# Mutating a minibinder against a Nocardia ABM domain-containing protein

The target is an ABM domain-containing protein from Nocardia.

Target sequence: MSDSPIIAIVALRVKSGAAAAARDTLAKSIPDTRAFPGCLNVTLLADAADEHRITLIEEWASLEHDRAYRKWRAGEGAVPGMADLFEGIPQFSHHTRIGE

Starting minibinder: SREEAKEELKEYYTKKIREEYSGVLSPEQIEELIEAVNQKIDELFGDEKYANLSDSTAIMKILFIAMDFIEEYLKKVEALAQ

Computed backbone of the complex, before any changes:
């Protein structure tokens, strides 16, 4: 029960003129995300009408795995220059699957 | 600026707490948590541990520490309810 998969949706706003750099930087970071313990899936999306609106859909084996990943990215796993490509605060929401 | 980021982060968590936990926490608990989170954010932004980090790195660390702080509050409330 406490080990139910968690789907994290992360909404990011890219700074004007940084869309290509943000997509490249995120895409290069995804293999490390997929390799992190508990990662079940990662999908990188751009809004069809506005390339500066990026969404990550991440599936984690548990909330604890999601938390460990976030802590790692805040410290040892930080991607140089990543935070500077985005404006505002990343928007996080966490979900459990309730249907197909 | 780091000061602007601090105020933005407070606003982000205030909005998030009201939107996501109003069905789980009482109105009194909501206001208590918001006040506690704002105080925690002030403490973290004033902590010299983060002074040597880039603004972006410090902001990300403080964002996750605040998130953990909220989760610990929720665990405490859940335990008391049982």
């Amino acid at each position: 029960m406490s080990d139910s998969p968690i789907i994290a949706i992360v909404a990011l706003r890219v700074k004007s003129g940084a869309a290509a750099a943000a997509r490249d930087t995120l895409a290069k970071s995804i293999p490390d995300t997929r390799a992190f313990p508990g990662c079940l899936n990662v999908t990188l999306l751009a809004d069809a009408a506005d390339e500066h609106r990026i969404t990550l859909i991440e599936e984690w084996a548990s909330l604890e795995h999601d938390r460990a990943y976030r802590k790692w990215r805040a410290g040892e796993g930080a991607v140089p220059g990543m935070a500077d490509l985005f404006e505002g605060i990343p928007q996080f929401s966490h979900h459990t699957r309730i249907g197909e | 600026s780091r000061e602007e980021a601090k105020e933005e982060l407070k606003e982000y968590y205030t909005k998030k707490i009201r939107e996501e936990y109003s069905g789980v926490l009482s109105p009194e608990q909501i206001e208590e948590l918001i006040e506690a989170v704002n105080q925690k954010i002030d403490e973290l932004f004033g902590d010299e541990k983060y002074a040597n980090l880039s603004d972006s790195t410090a902001i990300m660390k403080i964002l996750f520490i605040a998130m953990d702080f909220i989760e610990e509050y929720l665990k405490k409330v859940e335990a008391l309810a049982q």

Every structure and outcome described here comes from prediction, not measurement.

## 1. E71K

Glu71, on helix 3 of the binder, rests against target Arg67, and E71K reverses its charge. The modelled interaction gets weaker, so the starting design remains the incumbent, the best design so far. The mutant cannot be placed reliably on the target, leaving its contacts unknown. Repulsion between lysine and target Arg67 is a plausible cause.

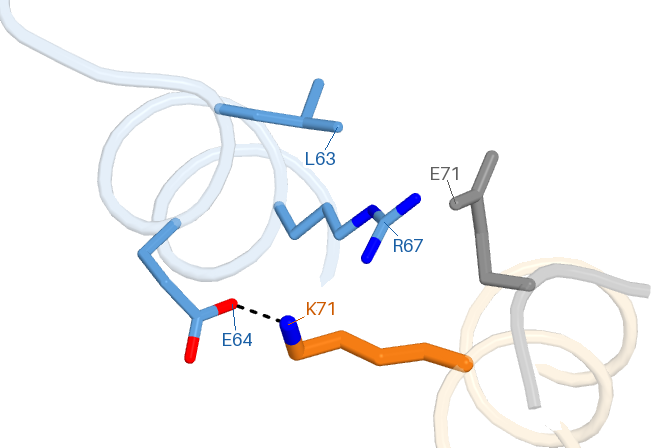
E71K near target Leu63, Glu64 and Arg67, with the old side chain gray, the new one orange and target residues blue. In every panel, a dashed line is a polar contact in that particular model; a bond that most other predictions lack is treated as absent in the text.

## 2. F64W

F64W enlarges a helix 3 aromatic that lies against target Arg70, Ala74 and Phe92. Predicted binding is essentially unchanged, and the incumbent stays. Of those partners, tryptophan keeps only Ala74, while binder Lys16 loses its hydrogen bond to the backbone of target Phe92. The contacts do not explain why these losses cost so little.

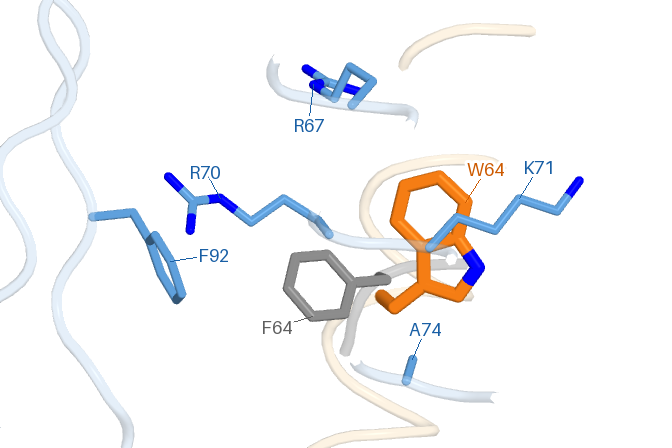
F64W with target Arg70, Ala74 and Phe92.

## 3. E8R

On helix 1, binder Glu8 leans on target Ile89. E8R substitutes a longer, positive side chain. The mutant performs about as well as the incumbent in silico and is set aside. Arginine only grazes Ile89, suggesting that this particular contact contributes little.

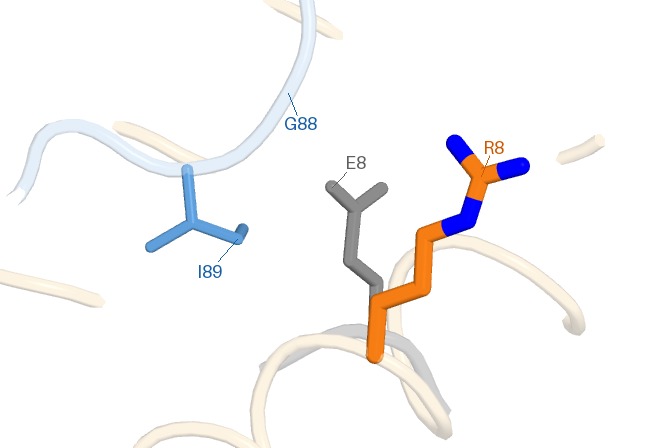
E8R beside target Gly88 and Ile89.

## 4. S56Q

Binder Ser56, on helix 3, scarcely reaches target Ala83 and Asp84. S56Q lengthens the side chain while keeping it polar. Predicted binding is improved, and the mutant becomes the incumbent. Glutamine meets target Ala83, Phe86 and Glu87 and hydrogen-bonds to the backbone of Gly88, while binder Ile59 gains contact with target Ile89. The extra reach probably lets the amide engage a loop too distant for serine.

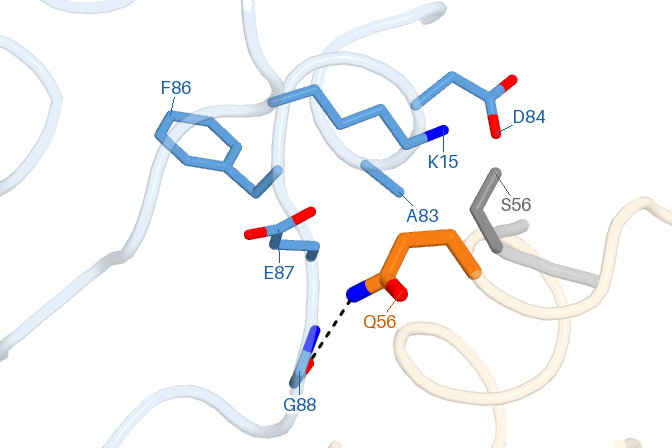
S56Q with target Ala83, Asp84, Phe86, Glu87 and Gly88, the old binder overlaid on the new pose.

## 5. Y12L

Tyr12, on binder helix 1, touches target Ile89 and Gln91 and hydrogen-bonds to the backbone of Phe92. Y12L removes both ring and hydroxyl. This mutation is expected to hurt and is dropped. Leucine finds no lasting partner, and the binder also loses the Lys16 hydrogen bond and the Ile59 contact. Hydrophobicity alone seems a poor substitute for tyrosine's reach and polar tip.

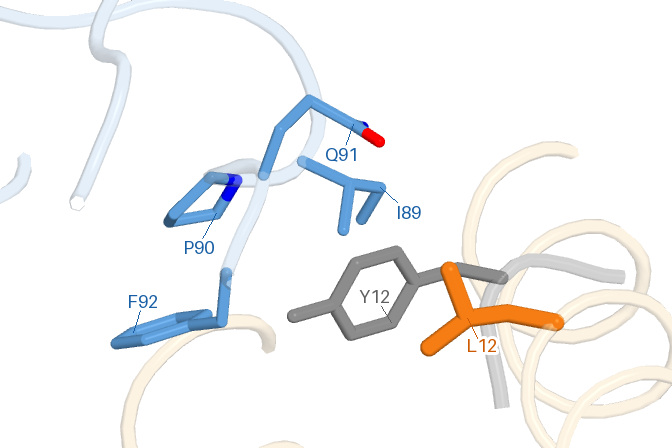
Y12L with target Ile89, Pro90, Gln91 and Phe92.

## 6. L74V

L74V shortens binder Leu74, a helix 3 residue with no consistent target contact in the incumbent. The modelled interaction holds level, so leucine stays. Valine does not engage the target either, which likely explains the indifference.

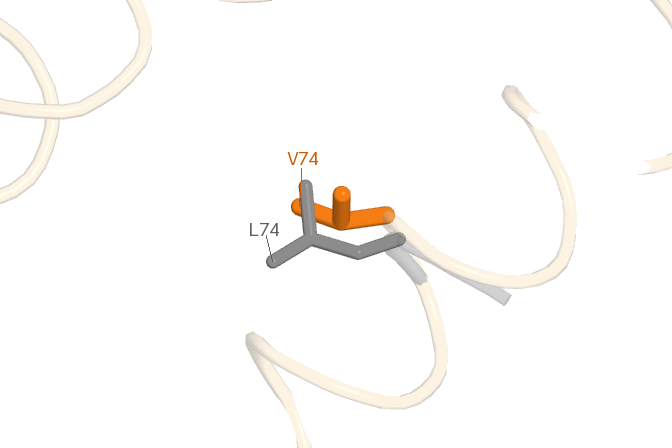
L74V, with the old binder overlaid on the new pose and no target residue near enough to draw.

## 7. M60W

Binder Met60, on helix 3, contacts target Pro90. M60W replaces its flexible chain with a broad, rigid indole. The mutant far outperforms the incumbent in silico and takes its place. Tryptophan keeps target Pro90 and adds Leu12, Met82, Ala83 and Phe86, while binder Gln56 gains a hydrogen bond to the backbone of target Phe86. The ring appears to fill a hydrophobic pocket that methionine leaves mostly empty.

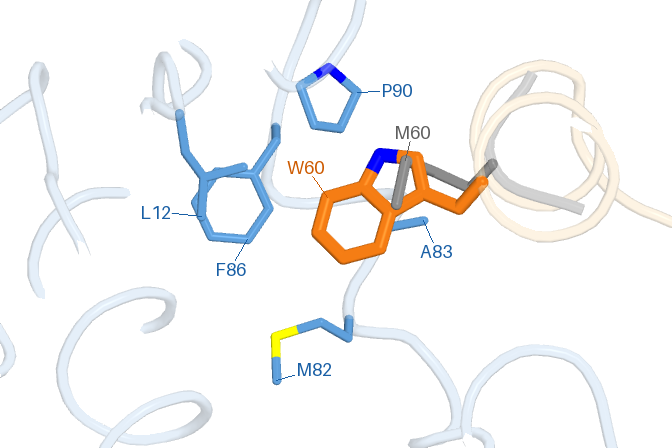
M60W among target Leu12, Met82, Ala83, Phe86 and Pro90.

## 8. L9M

Leu9, on binder helix 1, sits against target Ile89. L9M exchanges it for an unbranched side chain of similar size. Predicted binding is sharply reduced, and leucine is retained. Methionine only brushes Ile89. Binder Lys61 also loses a hydrogen bond to the backbone of target Ala74, and binder Phe64 parts from target Arg73. Leucine's shape may help seat the whole binder.

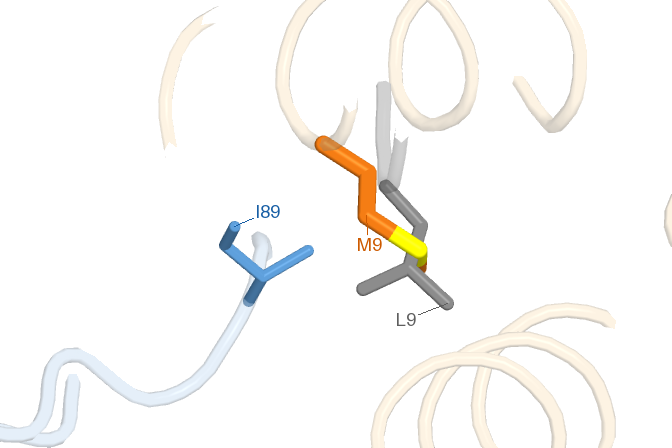
L9M next to target Ile89.

## 9. E8Q

E8Q removes the charge from binder Glu8, the helix 1 neighbor of target Ile89, while preserving its size. It is expected neither to help nor to hurt, and is not carried forward. Glutamine maintains the contact, and binder Glu71 settles against target Arg67. The negative charge at position 8 looks dispensable.

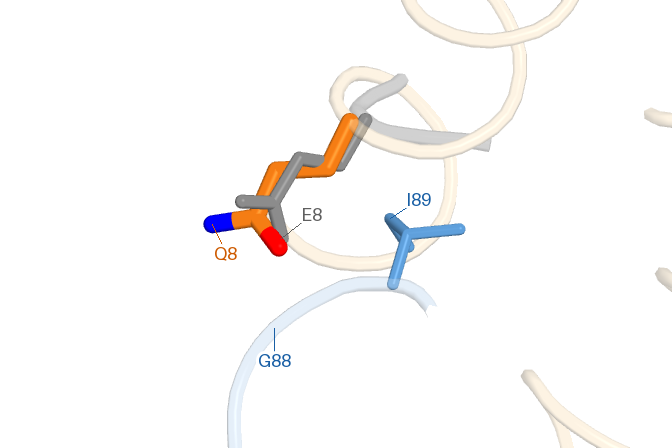
E8Q beside target Gly88 and Ile89.

## 10. E71L

In the incumbent, Glu71 on helix 3 makes only glancing contact with target Leu63 and Arg67. E71L makes this position nonpolar. The modelled interaction gets stronger, giving a new incumbent. Leucine nestles against target Met1, Leu63 and Arg67, and the backbone of binder Met67 gains a hydrogen bond to that arginine. Given the lysine result, this site seems to favor hydrophobic packing over either charge.

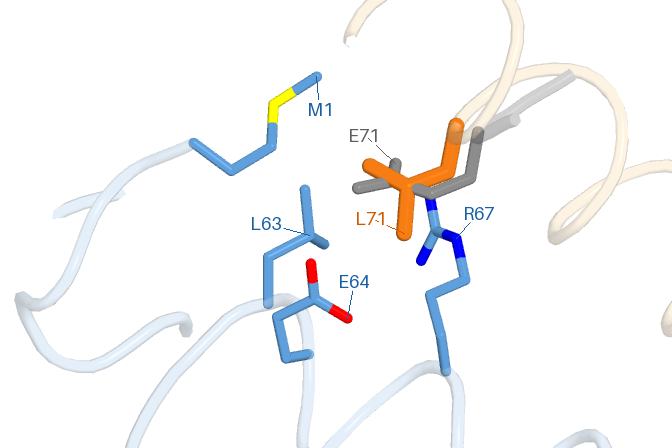
E71L with target Met1, Leu63, Glu64 and Arg67.

## 11. I59M

Binder Ile59, on helix 3, touches target Ile89, and I59M makes it longer and more flexible. Predicted binding stays about the same, as the incumbent holds its place. Methionine reaches target Ile89 and Pro90, and binder Thr57 hydrogen-bonds to target Asp84. However, binder Glu8 and Gln56 lose contact with target Ile89 and Glu87, respectively, so gains and losses may cancel.

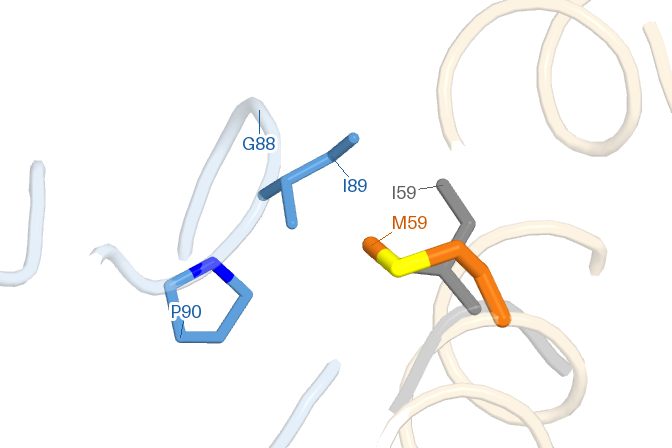
I59M with target Gly88, Ile89 and Pro90.

## 12. E8A

E8A trims binder Glu8, which lies against target Ile89, to a methyl side chain. The mutant roughly ties with the incumbent in silico and is not adopted. Alanine hardly reaches Ile89, while binder Lys16 gains packing against target Phe92. As with arginine and glutamine, the side chain here appears to matter little.

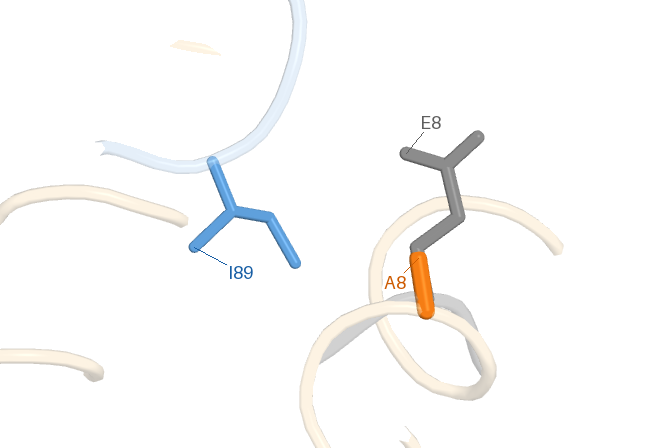
E8A next to target Ile89.

## 13. Y12K

Y12K puts a flexible, charged chain where binder Tyr12 contacts target Ile89, Gln91 and the Phe92 backbone. The modelled interaction gets much weaker, so tyrosine stays. Lysine retains only Gln91. Binder Ile59 loses target Ile89, and binder Met67 loses target Arg67, which instead forms a salt bridge with binder Asp68. The new contacts apparently cannot make up for the ring and its hydrogen bond.

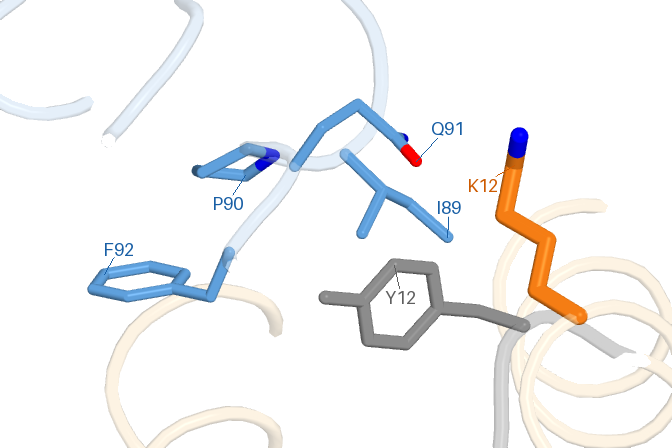
Y12K with target Ile89, Pro90, Gln91 and Phe92.

## 14. K10V

Lys10, on binder helix 1, has no persistent partner on the target. K10V makes it small and nonpolar. There is no appreciable change in predicted binding, and the incumbent stands. Valine also stays out of the interface, the likely reason, although binder Gln56 picks up contacts with target Asp84 and Phe86.

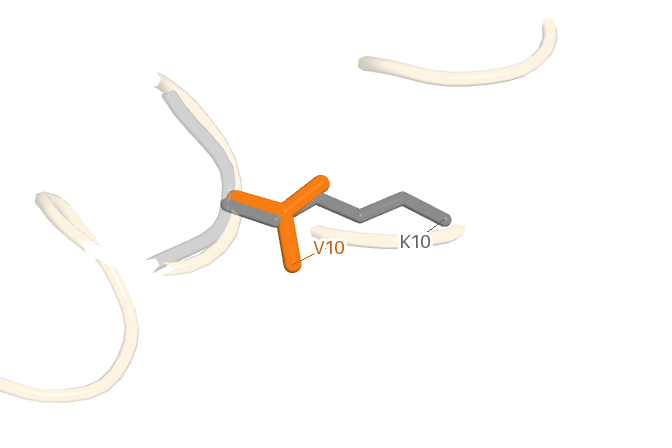
K10V, with no target residue near enough to draw.

## 15. Q56V

Binder Gln56, on helix 3, touches target Ala83 and Glu87 and hydrogen-bonds to the backbones of Phe86 and Gly88. Q56V introduces a short, branched hydrocarbon. The mutant underperforms badly in silico and is discarded. Valine keeps only Ala83, and binder Ile59, Lys61 and Phe64 lose contacts too. Target Arg67 gains salt bridges to binder Asp68 and Glu72 but lies near the binder's like-charged Lys75. Like serine, valine probably lacks the reach to secure the loop, and its side chain cannot hydrogen-bond.

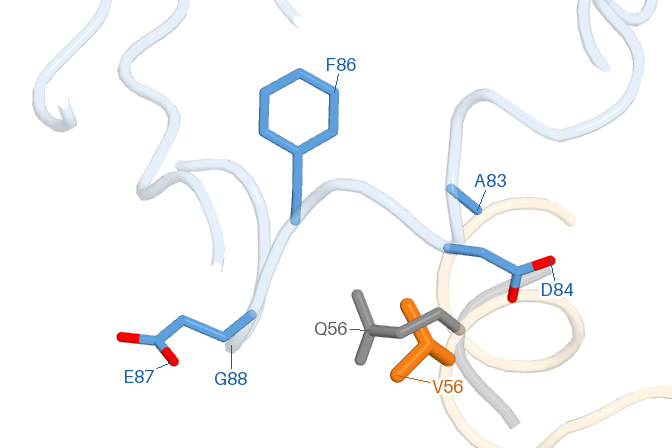
Q56V with target Ala83, Phe86, Glu87 and Gly88.

## 16. Y12A

Y12A cuts back binder Tyr12, the helix 1 partner of target Ile89, Gln91 and Phe92. Predicted binding is reduced, and the incumbent is kept. Alanine touches only Ile89. Binder Gln56 and Met67 also lose their hydrogen bonds to target Phe86 and Arg67, respectively. Leucine, lysine and alanine all forfeit the bond to target Phe92, suggesting that tyrosine's value lies in combining it with broad packing.

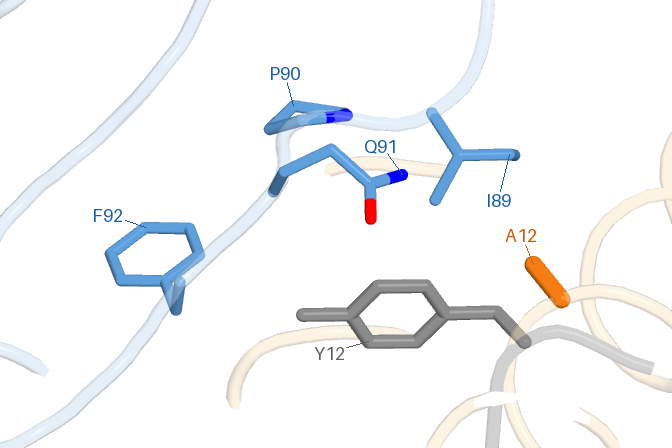
Y12A with target Ile89, Pro90, Gln91 and Phe92.

## What the predictions favor

The best design carries S56Q/M60W/E71L. It far outperforms the starting design in silico, and its interface is predicted with confidence.

Final sequence: SREEAKEELKEYYTKKIREEYSGVLSPEQIEELIEAVNQKIDELFGDEKYANLSDQTAIWKILFIAMDFILEYLKKVEALAQ

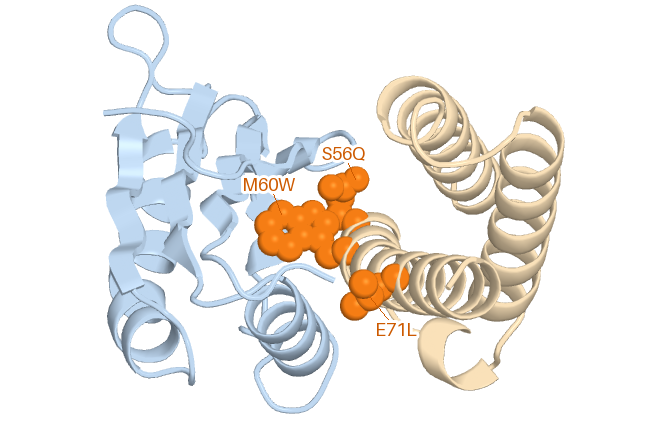
The final complex, with the target pale blue, the binder pale orange and the S56Q/M60W/E71L side chains as orange spheres.

On binder helix 3, the predictions favor a large aromatic at position 60, where tryptophan meets target Leu12, Met82, Ala83, Phe86 and Pro90. Position 56 is best served by a long polar side chain that hydrogen-bonds to the target backbone at Phe86 and Gly88. Position 71 prefers a hydrophobic residue against target Met1, Leu63 and Arg67, even though the arginine might seem to invite an acid.

On helix 1, they favor keeping Leu9 against target Ile89, and Tyr12 for its packing and its hydrogen bond to target Phe92. Binder positions 8, 10, 59, 64 and 74 tolerate the mutations tried, without predicted benefit.

The changes to avoid, by these predictions, are lysine at binder position 71, methionine at 9, a short nonpolar side chain at 56, and loss of the tyrosine at 12.